Minibinder design against a Chlorophyta proteasome subunit beta

The target is proteasome subunit beta from Chlorophyta.

Target sequence: MDFFVGIKGKDFVLVCSDTSASQSIISIKQDEDKIVPIDDHKVFCIAGEAGDRVNFSEYIIANVRLYALRNGTELNTKSIANYTRGELATALRSSPYHCNLLLAGYDKETGPSLYWLDYLATLSKVNTGGTGYGSYFTLSLFDKMWHPDLTLDEAVAMIDAGIAEVKKRLVVAPPHYILKVVDKDGVRVVKTV

Starting binder sequence: MKSRIDRLEELIKYLASIGFPSEDIEILERALEVLKRIGDEGPEKADKLIDKIADFIERRYRQ

All structures here are models, and every effect on binding is a prediction drawn from them rather than a measurement.

Round 1 makes the edit R4V, which is disfavored by the calculation relative to the starting design, the first incumbent. Arg4, in the binder's first helix, only grazes target Leu69, and valine does the same. The contacts do not explain the loss, though valine gives up a positive charge and is less suited to a helix than arginine.

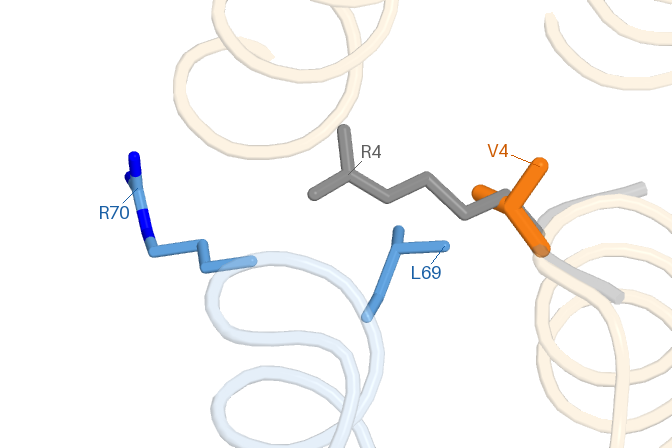
R4V beside target Leu69 and Arg70, with the old side chain in gray, the new one in orange and target residues in blue. The close-ups each come from a single predicted structure, whose polar contacts are dashed; the description keeps to bonds found in a majority of the models.

Round 2 tries I18L, a poorer predicted binder than the incumbent. Either side chain at this first-helix position rests against target Glu58, but elsewhere the binder's own Glu58 loses its packing on target Leu66. Since leucine and isoleucine differ only in branching, the fit here may be sensitive to shape.

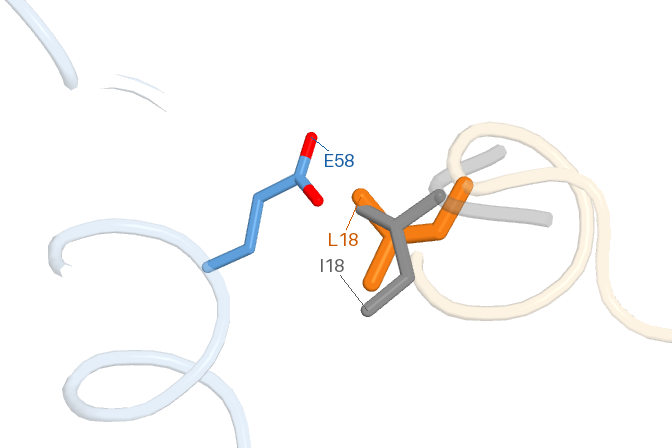
I18L with target Glu58.

In round 3, L15W + I57Y underperforms the incumbent in silico by a wide margin. Binder Leu15, in the first helix, lies at the fringe of target Ala62, while Ile57, in the third, packs against target Leu66. With both replaced by aromatics, the complex cannot be modeled with confidence. Crowding is a plausible cause, but neither edit can be singled out.

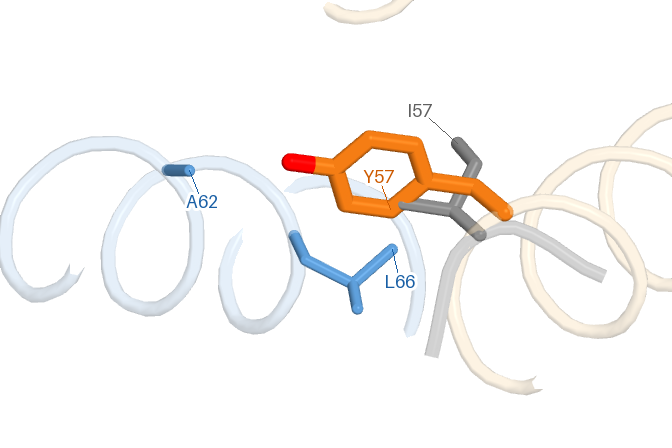
I57Y with target Ala62 and Leu66.

Round 4 tests Y61A, which is predicted to be neutral, so the incumbent stays. Tyr61, near the end of the binder's third helix, lies against target Tyr59 and Ala62, whereas alanine makes no lasting contact. The ring apparently adds little in this design, a reminder that touching the target does not make a residue essential.

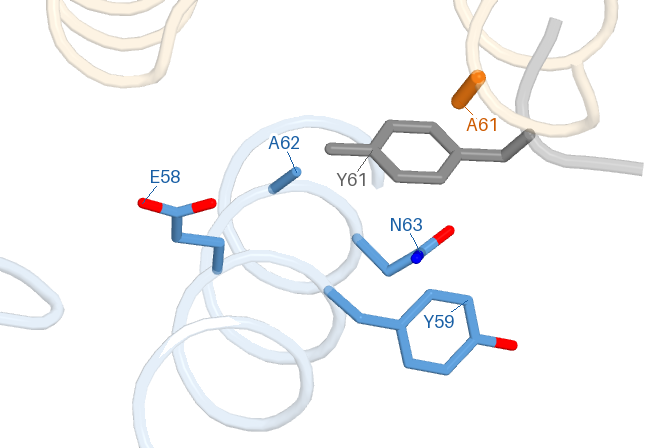
Y61A with target Glu58, Tyr59, Ala62 and Asn63.

Round 5 combines R7D + A54S and is predicted to be strongly deleterious. Arg7, in the binder's first helix, packs along target Ala68, Leu69 and Gly72, hydrogen-bonds to the Gly72 backbone and forms a salt bridge with target Glu74. Ala54, in the third helix, sits against target Arg70. The edited binder has no reliable placement on the target. Aspartate could be repelled by Glu74, and serine adds polarity to a packing contact, so either may contribute.

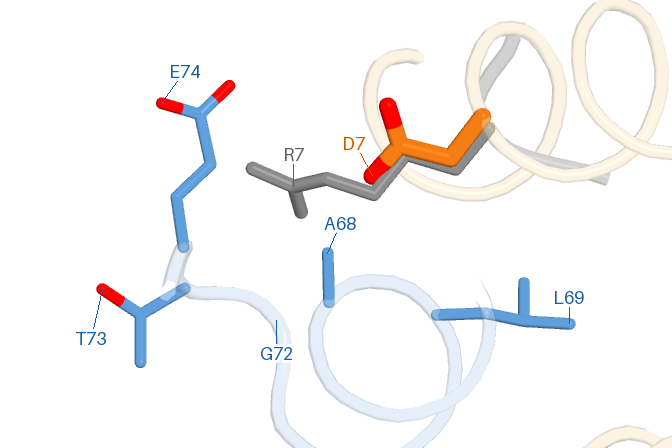
R7D with target Ala68, Leu69, Gly72, Thr73 and Glu74.

Round 6 introduces A54F, and the calculation heavily disfavors it. Where the methyl group of binder Ala54 meets target Arg70, there is now a large ring, and the model no longer settles on a dependable complex. The likely reading is that the two helices approach too closely here to admit phenylalanine.

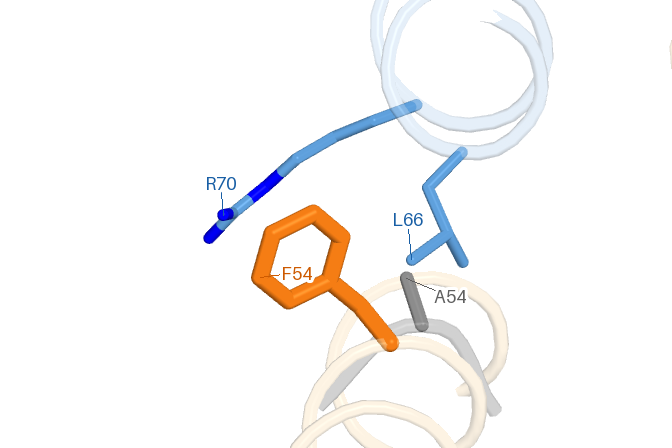
A54F with target Leu66 and Arg70.

Round 7, R4W + E58R, gives a much poorer predicted binder. Binder Glu58, in the third helix, packs on target Leu66 and pairs with the charge of target Arg70. Arginine loses both interactions and brings a second positive charge close to Arg70. Trp4 only brushes target Leu69, as Arg4 does, and binder Leu11 picks up packing on target Arg65. Repulsion is a reasonable suspect, although the effect of Trp4 cannot be separated from it.

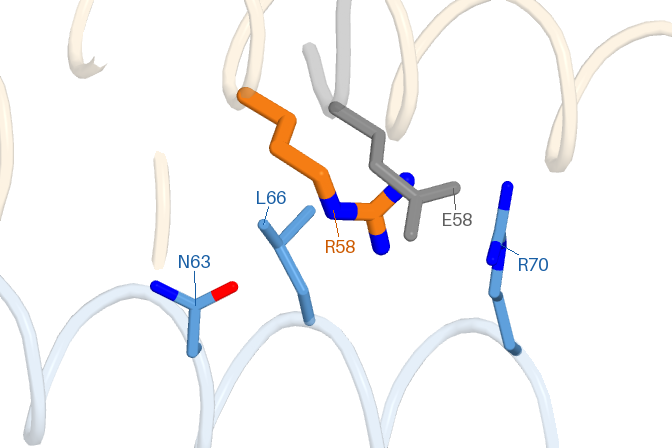
E58R with target Asn63, Leu66 and Arg70.

In round 8, K2Y + R4E is predicted to be deleterious. Lys2, in the loop at the binder's N-terminus, forms a salt bridge with target Asp40, and tyrosine finds no stable contact to replace it. Glu4 remains at the edge of target Leu69. Both edits remove positive charge from the end of the binder that faces target Asp40 and Glu74, which may account for the decline.

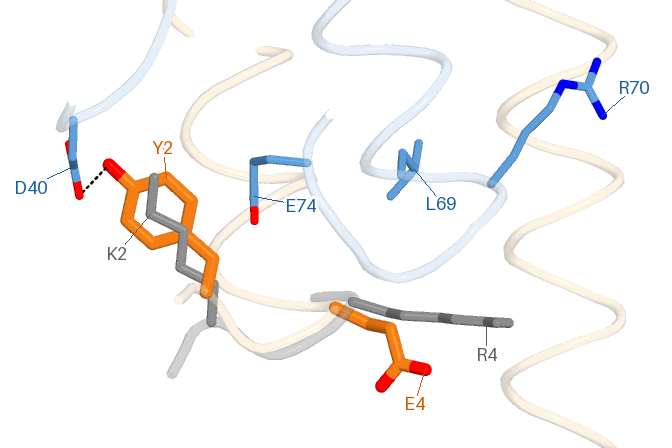
K2Y + R4E with target Asp40, Leu69, Arg70 and Glu74.

Round 9 makes R7K, which performs about as well as the incumbent in silico and is not kept. Lysine still packs on target Ala68 and Gly72, but lacks arginine's Leu69 contact, backbone hydrogen bond and salt bridge to Glu74. Meanwhile, binder Arg4 gains hydrogen bonds to the backbone of target Leu69 and Arg70 and packs on Gly72. These new contacts may offset the lost ones.

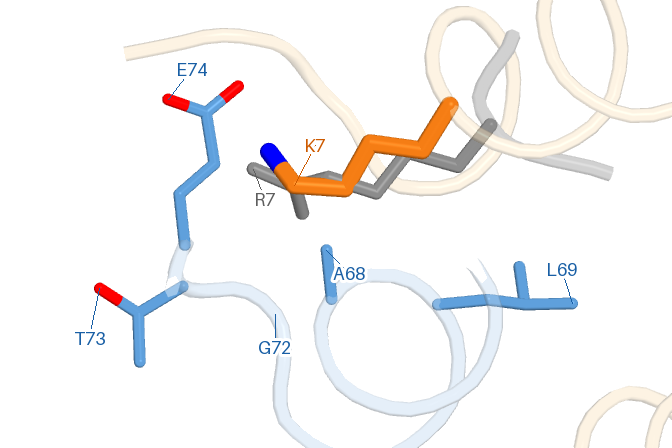
R7K with target Ala68, Leu69, Gly72, Thr73 and Glu74.

Round 10 tries I57F, which is strongly disfavored by the calculation. Phenylalanine keeps the binder's contact with target Leu66 and extends to target Ala62, but binder Leu11 loses its own packing on Leu66. The ring may be displacing a neighbor instead of filling empty space. That would also fit round 3, where tyrosine occupies this position.

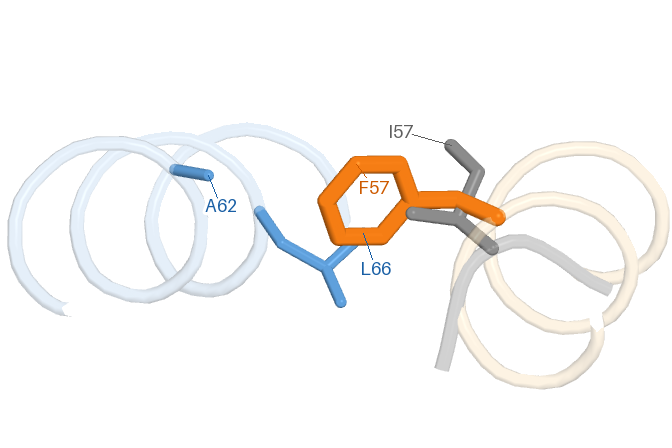
I57F with target Ala62 and Leu66.

In round 11, R4E by itself underperforms in silico. Like arginine, glutamate has only a glancing contact with target Leu69, and elsewhere binder Glu58 no longer packs on target Leu66. Valine, tryptophan and glutamate all lack arginine's ability to reach out and donate several backbone hydrogen bonds, as it does in round 9, which may be why none helps. Because this edit costs something alone, round 8 does not establish how much Lys2 matters.

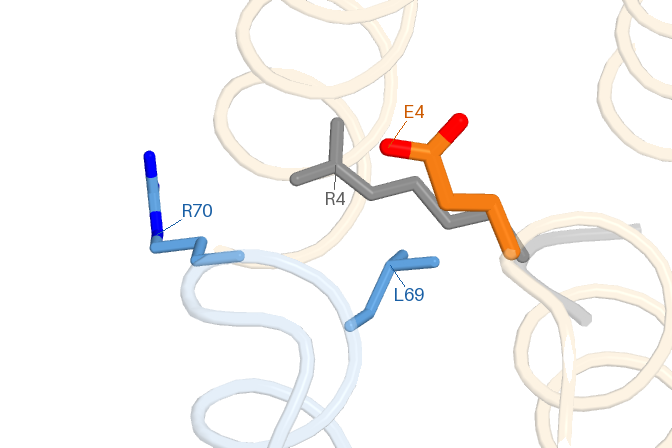
R4E with target Leu69 and Arg70.

Round 12 tests R7Q and yields a poorer predicted binder. Glutamine packs on target Ala68 and Leu69 but loses the interactions with Gly72 and Glu74. Binder Arg4 gains a hydrogen bond to the target Leu69 backbone and packing on Gly72, evidently without making up the difference. Set beside lysine and aspartate, this suggests that position 7 benefits from a side chain large enough to reach the target's loop at Gly72.

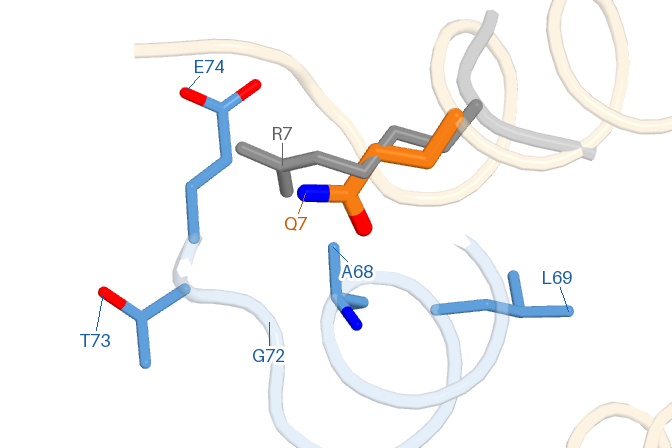
R7Q with target Ala68, Leu69, Gly72, Thr73 and Glu74.

The edit in round 13, I50L, is predicted to be deleterious. Ile50, in the binder's third helix, packs against target Leu69, and so does leucine. The contacts offer no explanation, leaving a subtle difference in shape as one possibility.

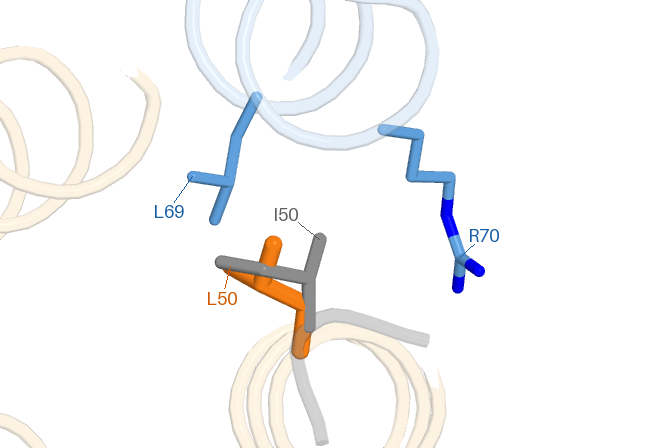
I50L with target Leu69 and Arg70.

Round 14 pairs E10S + I18F, which falls far short of the incumbent in silico. Both positions are in the binder's first helix. Residue 10 skims target Arg65 before and after, and Phe18 packs on target Glu58 just as isoleucine does, so the contacts leave the drop unexplained. A preference for isoleucine's shape would agree with round 2, but serine could also weaken the helix.

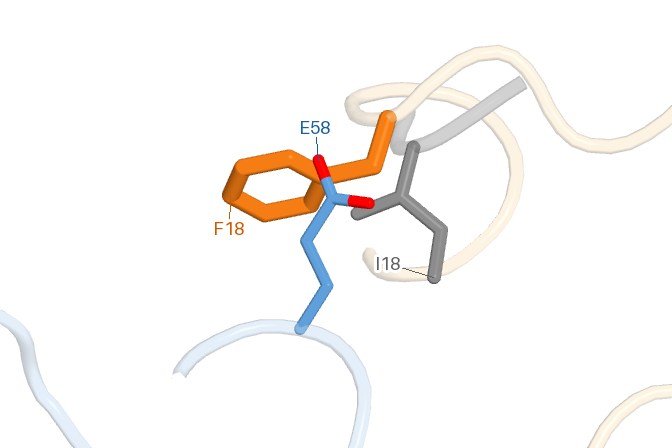
I18F with target Glu58.

Round 15 brings L11F + R62N, a much better predicted binder that becomes the new incumbent. Leu11, in the binder's first helix, packs only on target Leu66, whereas phenylalanine spans target Ala62, Arg65 and Leu66. Near the end of the third helix, binder Arg62 has no persistent contact, and asparagine lightly touches target Tyr59 and Asn63. Binder Arg4 also gains hydrogen bonds to the backbone of target Leu69 and Arg70. The broader nonpolar contact of Phe11 is an attractive explanation, and losing Arg62 may ease repulsion from the target's arginines, but neither edit is tested alone. Both are carried forward.

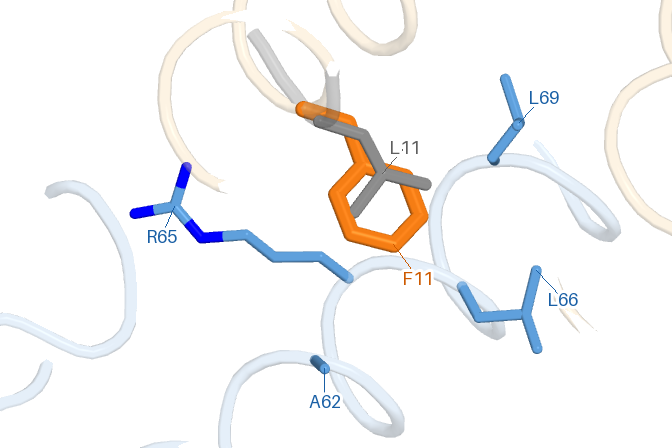
L11F with target Ala62, Arg65, Leu66 and Leu69.

Round 16 adds R7Y, which is favored by the calculation and is carried forward in the next incumbent. In the round 15 design, binder Arg7 packs on target Ala68, Gly72 and Thr73 and forms a salt bridge with Glu74. Tyrosine keeps that packing and lies against Glu74 as well, while binder Lys2 takes up a salt bridge to Glu74. A flat ring probably covers this loop well, and position 7 seems not to need a charge, at least when Lys2 supplies one.

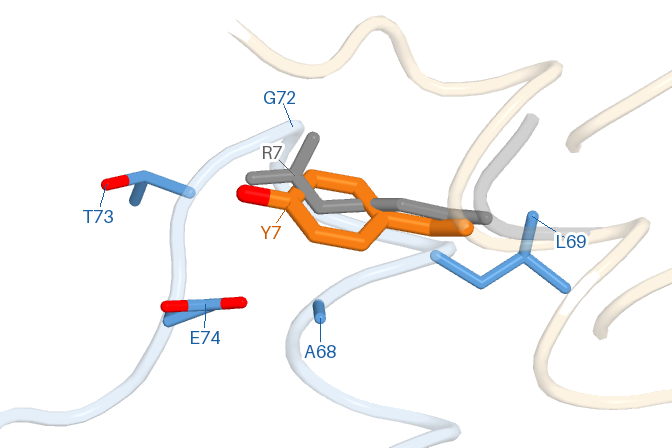
R7Y with target Ala68, Leu69, Gly72, Thr73 and Glu74.

In round 17, A54T + Y61E is predicted to be severely deleterious, and the incumbent stands. Binder Ala54 packs on target Leu69 and Arg70, and threonine trades the Leu69 contact for Leu66. Binder Tyr61 by now hydrogen-bonds to the backbone of target Glu58 and Tyr59 as well as packing on Tyr59 and Ala62, while glutamate merely grazes target Ala62, Asn63 and Leu66. Poor tolerance of anything larger than alanine at position 54 would fit rounds 5 and 6. However, Tyr61 may matter more here than in round 4, and its replacement adds a negative charge, so the cause remains open.

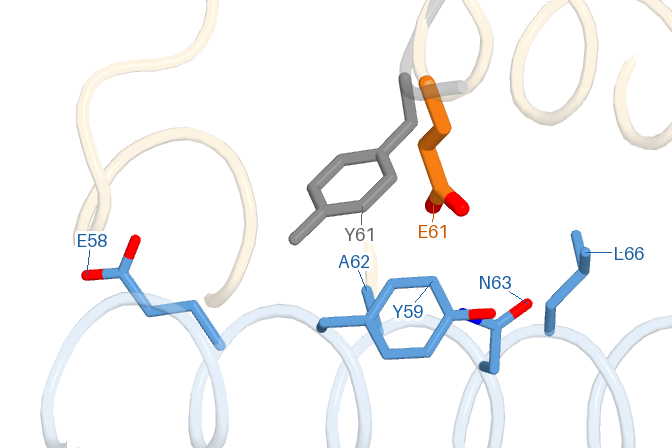
Y61E with target Glu58, Tyr59, Ala62, Asn63 and Leu66.

The best design overall is the round 16 incumbent, carrying R7Y + L11F + R62N. It is a far better predicted binder than the starting design, and its interface is modeled with confidence.

Final binder sequence: MKSRIDYLEEFIKYLASIGFPSEDIEILERALEVLKRIGDEGPEKADKLIDKIADFIERRYNQ

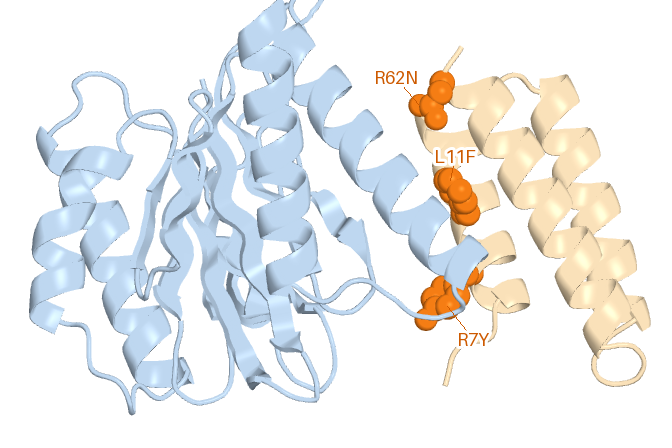
The final complex, with the target in pale blue, the binder in pale orange and the side chains that differ from the start as orange spheres.

The predictions favor a binder whose first and third helices cover the target helix from Glu58 to Arg70, centered on Ala62, Leu66 and Leu69. Aromatics suit particular places on the binder's first helix: Tyr7 over the target's Gly72 to Glu74 loop and, subject to its pairing with Asn62, Phe11 across target Ala62, Arg65 and Leu66. Binder Leu8 and Tyr14 add packing, though neither is varied. Isoleucine is preferred at binder positions 18, 50 and 57 over the replacements tried, and position 54 appears to need something as small as alanine. Tyr61 is dispensable in the starting design but makes additional contacts in the final one.

Around this core, the models favor complementary polar groups. Binder Arg4 bonds to the backbone at the end of the target helix, Lys2 pairs with target Asp40 and Glu74, and binder Asp55 and Glu58 pair with target Arg70. Binder Glu10 sits near the like charge of target Asp40, a possible remaining weakness. The calculations argue against aromatic bulk at binder positions 54 and 57, short polar side chains at 7, and replacing Arg4. Less certainly, since the evidence comes from paired edits, they also disfavor a positive charge facing target Arg70.